Designing a minibinder against a Rhododendron DRBM domain-containing protein

The target is a DRBM domain-containing protein from Rhododendron griersonianum.

Target sequence: MYIVFICTNSSKLCQLYKNRLQEYTKRLGLPSPVYQTTNEGFQHALRFRSTILVDGLSYTSIDTFLQRKTAEQYASRVALDELTRVVHGFSLSLIQDTIFCKSILNEYAVKMDLEMPTYTTIQPGGVLPVFVSNLLFNGATYTSELAKSKKEAEQLVARAVIQSIMGILSKYFLTNCSSIY

Starting binder sequence: SRARRRLRRLRRKAALLAFDFGIAYQRLGAASSGDRADELRAEIRSIFRELRSVLNEIEEIEERIRRSQ

The predicted pose of the binder on its target:
């Protein structure tokens, strides 16, 4: 269980969005983010909307706000949410469709100049159509959850390996932008 | 259907691009300054834009399928 004591630094959630985005741009050697904020309301009924420019891409706050700073913080949130979607969005694709997992892992192995994955599938229930696949890849062994066929067991363990690799890569991406909550 | 076939193709492409992004980003962390780091930065920016485009199209197709149900 994580306790808020470690995460009680002075950073507010909105300030965190701006800071994480600035760290990303610095790491990539990009110019600092640029804000353009306009009043879409009237002088007596202020409604600010902000657009942030990051690496030639524009991100605009979804809503309007009473304060310029609030609009800027939410534009930064939109930009950071897009970065997060890019880093994590593939997992939704893999969860919904396992049909490609073996082929994707093979392409990863080729790209990294690693030996191809090796599958060993057993039927622990004897005559029952219950299968488990073990996968040896890059010096590690992985085991599938139970599956209804040999092919499904192999795709499920390949998915588990893909998720493990992407978890490592995603954690590396987020270490400079994360806070312990 | 054509929408579901395109959706499967885009999902595969998104997964491969996400690998490319993560690998390049990790390699950037290991690289010193210089031409290699600049090449990785350019690669990461290109992959980000392509992956963003693919993910946007996936969402459009998913919404279209949802509305047709």
């Amino acid at each position: 269980m994580y306790i808020v004591f470690i995460c009680t630094n002075s950073s507010k959630l909105c300030q965190l969005y701006k800071n994480r985005l600035q760290e990303y741009t610095k790491r990539l050697g990009l110019p600092s983010p640029v804000y353009q904020t306009t009043n879409e309301g009237f002088q007596h009924a202020l409604r600010f909307r902000s657009t942030i420019l990051v690496d030639g891409l524009s991100y605009t706050s979804i809503d309007t706000f009473l304060q310029r700073k609030t609009a800027e913080q939410y534009a930064s949130r939109v930009a950071l949410d897009e970065l997060t979607r890019v880093v994590h969005g593939f997992s939704l694709s893999l969860i919904q469709d396992t049909i490609f997992c073996k082929s994707i892992l093979n392409e990863y192995a080729v790209k990294m100049d690693l030996e191809m994955p090796t599958y060993t599938t057993i039927q622990p229930g004897g005559v029952l159509p219950v299968f488990v696949s073990n996968l040896l890849f890059n010096g590690a062994t992985y085991t599938s959850e139970l599956a209804k066929s040999k092919k499904e067991a192999e795709q499920l363990v390949a998915r588990a390996v893909i998720q493990s690799i992407m978890g490592i890569l995603s954690k590396y991406f987020l270490t400079n932008c994360s806070s312990i909550y | 259907s054509r929408a579901r076939r395109r959706l499967r193709r885009l999902r595969r492409k998104a997964a491969l691009l996400a690998f490319d992004f993560g690998i390049a980003y990790q390699r950037l962390g290991a690289a010193s300054s210089g031409d290699r780091a600049d090449e990785l930065r350019a690669e990461i920016r290109s992959i980000f834009r392509e992956l963003r485009s693919v993910l946007n199209e996936i969402e459009e197709i998913e919404e279209r399928i949802r509305r047709s149900q």

All structures and outcomes here are computed predictions of the interface, with nothing measured.

What happens with Arg12Tyr in the binder's first helix, where arginine packs on the target's Phe100 and Ile104 and forms a salt bridge with Glu107? The mutation is predicted to strengthen binding. Tyrosine loses the salt bridge but keeps both packing partners, so an aromatic ring probably suits this nonpolar patch better. The variant becomes the template, the best design so far, on which further mutations are made and judged.

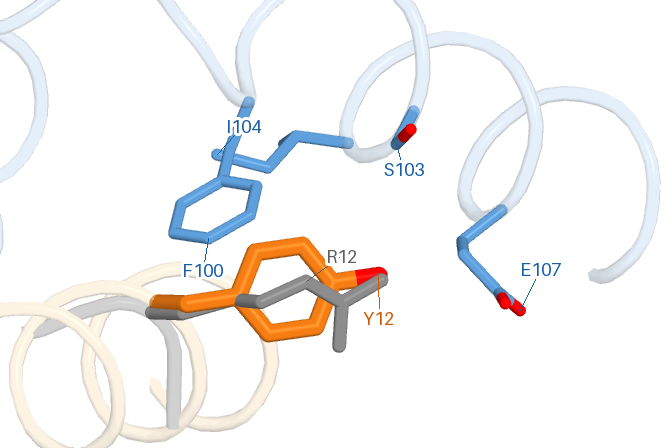
Arg12Tyr beside target Phe100, Ile104 and Glu107, with the old side chain gray, the new one orange and target residues blue. Only one of the repeated predictions is pictured each time, with dashes for its possible hydrogen bonds; the text counts only contacts that most of the models share.

How does Gln26Met fare, further along that helix, where glutamine lies against the target's Leu169 and Tyr172? The modelled interaction is essentially unchanged. Methionine meets the same residues, and dropping the polar amide apparently adds little. The template stays.

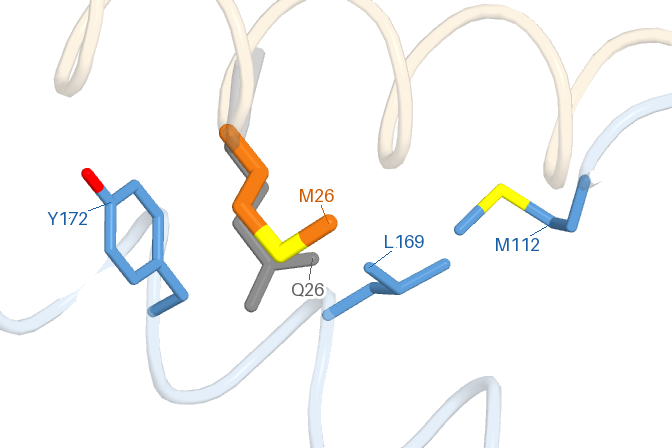
Gln26Met with target Met112, Leu169 and Tyr172.

What about Phe19Ile, replacing a first-helix ring that touches the target's Ile104, Tyr108, Ile162, Ile165 and Met166? Predicted binding holds steady, and the template is unchanged. Isoleucine reaches only Tyr108 and Met166, which suggests that the ring's wider reach is dispensable.

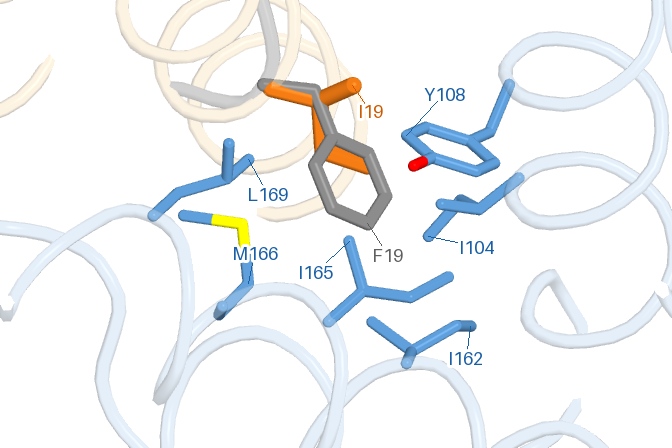
Phe19Ile with target Ile104, Tyr108, Ile162, Ile165 and Met166.

What comes of pairing Asp20Phe with Leu55Lys? Binder Asp20 forms a salt bridge with the target's Lys111, while Leu55, in the second helix, rests on the target's Arg85 and Val86. The modelled interaction gets weaker, and the pair is dropped. Phe20 lies against Glu107, Tyr108 and Lys111 but cannot pair charges, and Lys55 only grazes the similarly charged Arg85. Either the lost salt bridge or the lost packing could be responsible.

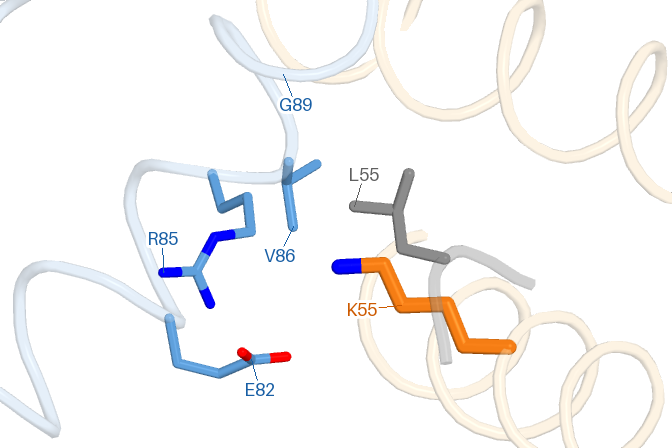
Leu55Lys with target Glu82, Arg85 and Val86.

What if Arg8Ser is combined with Phe19Ile and Gln26Met? Binder Arg8 just brushes the target's Asp97 and Phe100, while Phe19 and Gln26 sit as before. Together they are predicted to strengthen binding, and all three enter the template. Ser8 hydrogen-bonds to Asp97, Ile19 and Met26 repeat their earlier contacts, and binder Arg27 gains a hydrogen bond to the target's Lys111 backbone. Since the other two were neutral singly, serine may be what matters, but it is never tested alone.

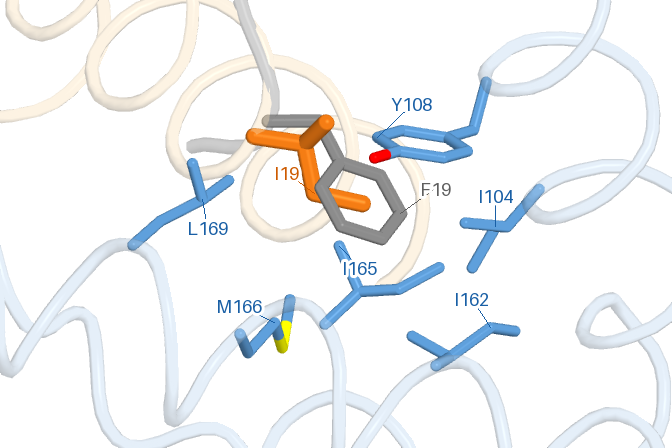
Phe19Ile with target Tyr108, Met166 and nearby residues.

What follows from Gly22Ile with Ile23Thr? In the first helix, Gly22 sits at the edge of contact with the target's Leu169, and Ile23 packs on its Tyr108, Lys111 and Met112. Predicted binding weakens sharply, so neither is kept. Ile22 meets Met166 and Leu169, and Thr23 keeps the old partners, but binder Met26 loses target Tyr172 and binder Arg45 loses its salt bridge to target Asp55. Added bulk at 22 may shift the binder, or threonine may be too polar for its site.

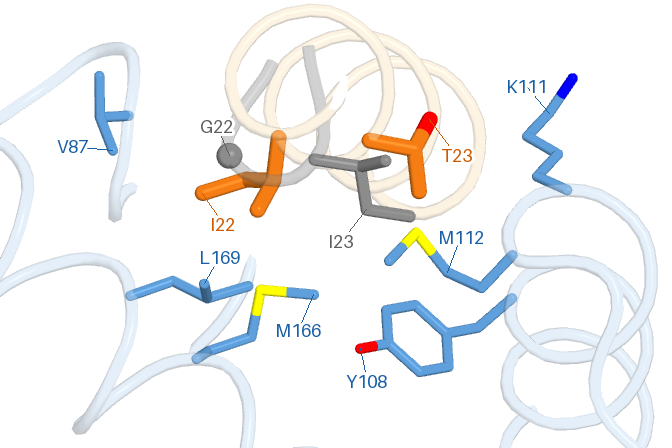
Gly22Ile and Ile23Thr with target Tyr108, Lys111, Met112, Met166 and Leu169.

What does Ala18Gln do at a first-helix position with no consistent target contact in this template? It makes no real difference to modelled binding and is not adopted. Glutamine hydrogen-bonds to the target's Ser91 and the backbone of Val86 and Gly89, and touches Val87, His88 and Leu94. The cost of taking an amide out of water may cancel those gains.

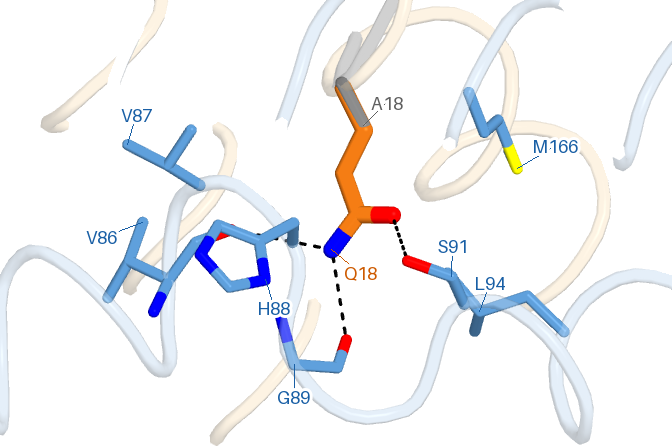
Ala18Gln with target Val86, Gly89, Ser91 and Leu94.

How do Ser8Thr and Leu16Tyr perform together? Binder Ser8 hydrogen-bonds to the target's Asp97, and Leu16 lies on its Ile104 and Glu107. The modelled interaction gets much weaker, and the template stands. Thr8 loses the hydrogen bond, while Tyr16 gains one to Glu107 but leaves Ile104. Tyrosine may fit this spot poorly, though both mutations could contribute.

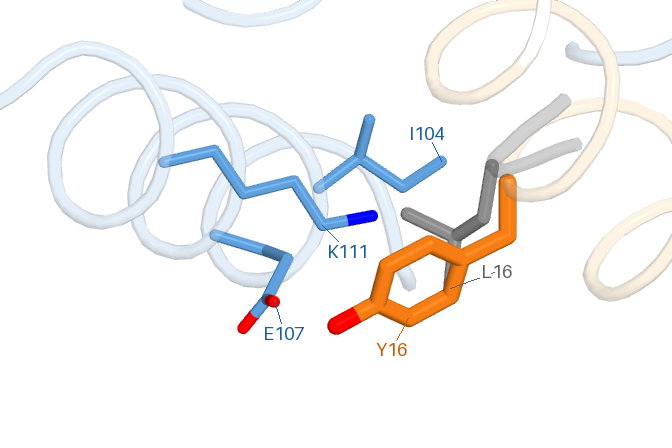
Leu16Tyr with target Ile104, Glu107 and Lys111.

What is the effect of Asp20Arg, which reverses the charge facing the target's Lys111? It is predicted to weaken binding and is set aside. Arginine forms a salt bridge with the target's Glu107 instead. That seems a poor trade, perhaps because it puts a positive charge near Lys111, and it agrees with the earlier variant lacking Asp20.

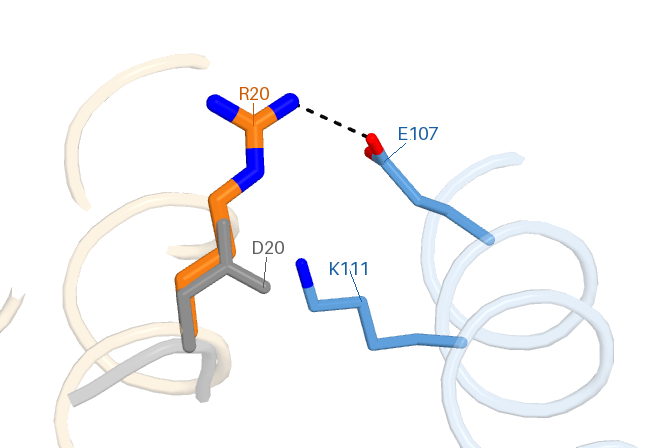
Asp20Arg with target Glu107 and Lys111.

Where do Arg9Leu and Arg41Leu lead? Binder Arg9 skims the target's Phe100, while Arg41, in the second helix, packs on target Leu28 and hydrogen-bonds to the backbone of target Arg27. The modelled interaction gets stronger, and this variant becomes the template. Leu9 settles on Phe100, whereas Leu41 only lightly meets target residues 26 to 29. Binder Phe21 gains target Leu28, and binder Arg45 trades its Asp55 salt bridge for a hydrogen bond to the target's Gly29 backbone. Better nonpolar packing or less positive charge near the target's Lys26 and Arg27 could explain the gain, but neither mutation is isolated.

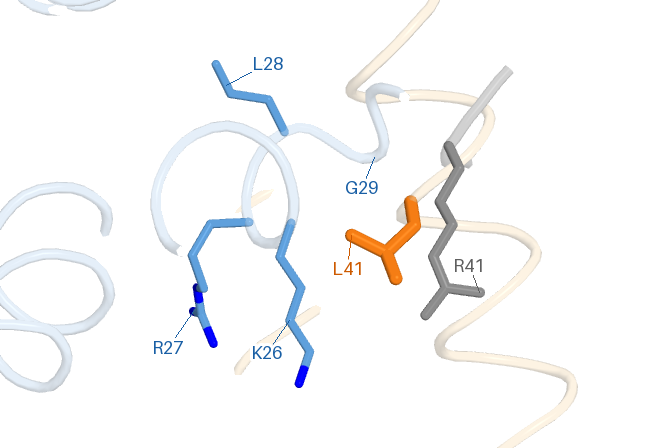
Arg41Leu with target Lys26, Arg27, Leu28 and Gly29.

How does Leu16Met compare, at the leucine resting on the target's Ile104 and Glu107? Predicted binding stays about level, so leucine remains. Methionine keeps both contacts and adds Lys111, suggesting that a flexible nonpolar chain serves equally well.

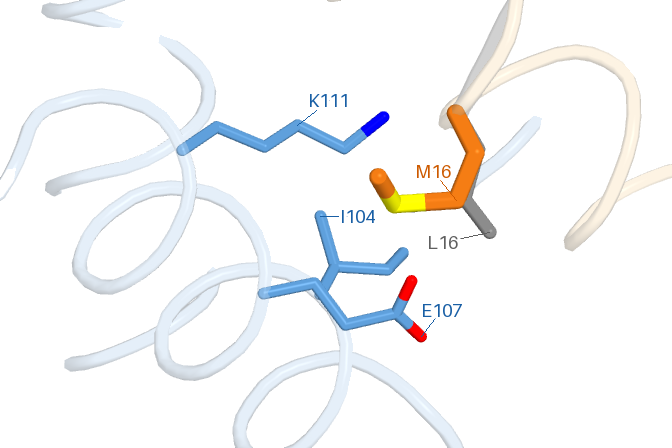
Leu16Met with target Ile104, Glu107 and Lys111.

What results from Gly22Glu, Arg49Lys and Arg52Gln together? Binder Gly22 lies near the target's Leu169, both second-helix arginines form salt bridges with target Asp55, and Arg52 also touches target Leu57 and Val86. Binding is predicted to be far weaker, and the variant is discarded. No reliable bound arrangement emerges, so contacts cannot explain the result. A charge beside Leu169 and poorer pairing with Asp55 are both plausible causes.

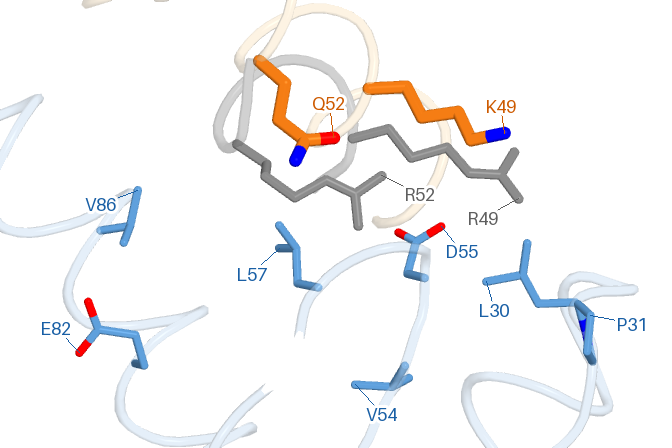
Arg49Lys and Arg52Gln with target Asp55, Leu57 and Val86.

And Ile23Gln with Arg52Val? Binder Ile23 sits against the target's Tyr108, Lys111 and Met112, and Arg52 against its Asp55, Leu57 and Val86. The modelled interaction weakens greatly, leaving the template in place. Again the binder's placement is too uncertain to read contacts. Making position 23 polar or removing the charge at 52 could be the cause, and each echoes an earlier variant.

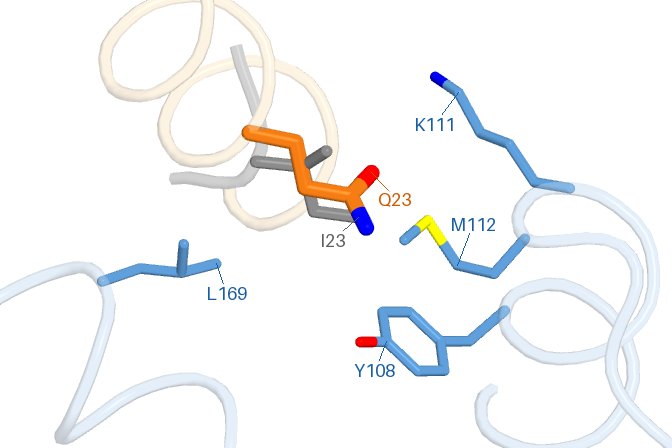
Ile23Gln with target Tyr108, Lys111 and Met112.

What do Tyr12Lys and Met26Lys bring? Binder Tyr12 covers the target's Phe100, Ser103 and Ile104, and Met26 touches its Met112 and Tyr172. They are predicted to weaken binding substantially and are not retained. Lys12 keeps Phe100 and Ile104, hydrogen-bonds to Ser103 and restores the Glu107 salt bridge, while Lys26 loses Met112. Charges probably suit these largely nonpolar sites poorly, consistent with tyrosine outperforming arginine at 12, though the two effects cannot be separated.

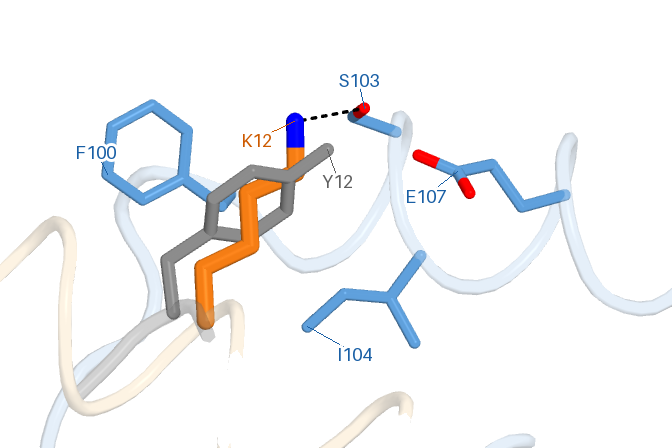
Tyr12Lys with target Phe100, Ser103, Ile104 and Glu107.

What happens when Leu16Tyr accompanies Phe21Met? Binder Leu16 contacts the target's Ile104 and Glu107, and Phe21 packs among its Leu28, Val87 and Phe173. Modelled binding gets much weaker, and neither is carried forward. Tyr16 again leaves Ile104, and Met21 retains only a glancing contact with Phe173. Lost hydrophobic packing at either site is a likely reason.

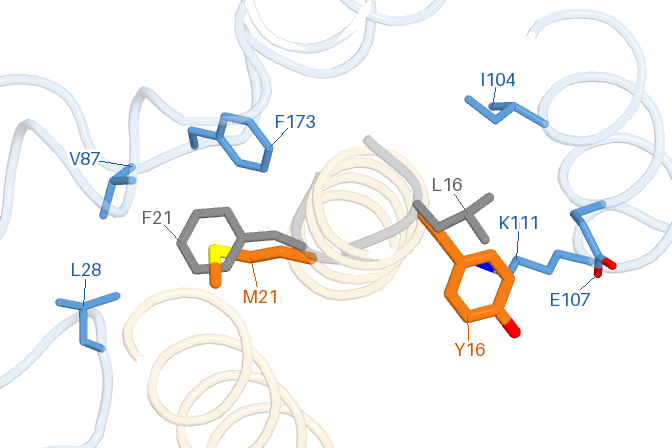
Leu16Tyr and Phe21Met with target Leu28, Val87, Ile104, Glu107 and Phe173.

Which design comes out best? It is the template carrying Arg8Ser, Arg9Leu, Arg12Tyr, Phe19Ile, Gln26Met and Arg41Leu. Its interface is confidently modelled, and it is predicted to bind far more strongly than the starting design.

Final binder sequence: SRARRRLSLLRYKAALLAIDFGIAYMRLGAASSGDRADELLAEIRSIFRELRSVLNEIEEIEERIRRSQ

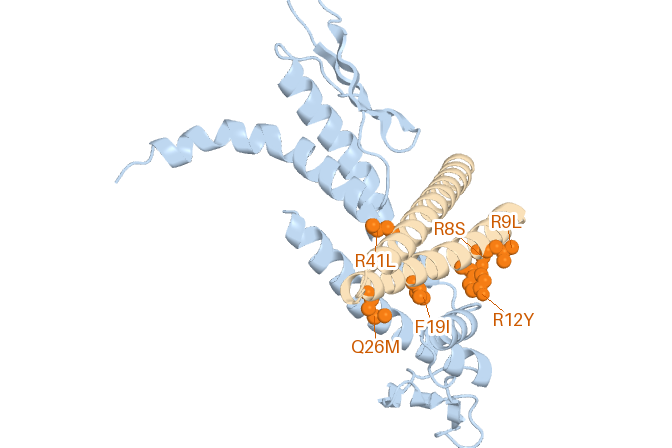
The whole final complex, with the target pale blue, the binder pale orange and side chains that differ from the start as orange spheres.

What does this target want from a binder? The predictions favor a largely nonpolar first helix: Leu9 and an aromatic residue at 12 over the target's Phe100, leucine or methionine at 16 on Ile104, Phe21 against Leu28, Val87 and Phe173, and Ile23 against Tyr108 and Met112. Position 19 accepts phenylalanine or isoleucine, and 26 accepts glutamine or methionine. In the second helix, Phe48, Leu51 and Leu55 gather around target Val86, though 48 and 51 are never varied. The favored charge pairs are binder Asp20 with target Lys111, and binder Arg49 and Arg52 with target Asp55.

The predictions argue against a positive charge at 12 or 20. Less certainly, since these changes come only in combinations, they disfavor enlarging Gly22, tyrosine at 16, methionine at 21, polar residues at 23, lysine at 26 or 55, and replacing Arg52. Extra hydrogen bonds or salt bridges do not by themselves ensure stronger predicted binding.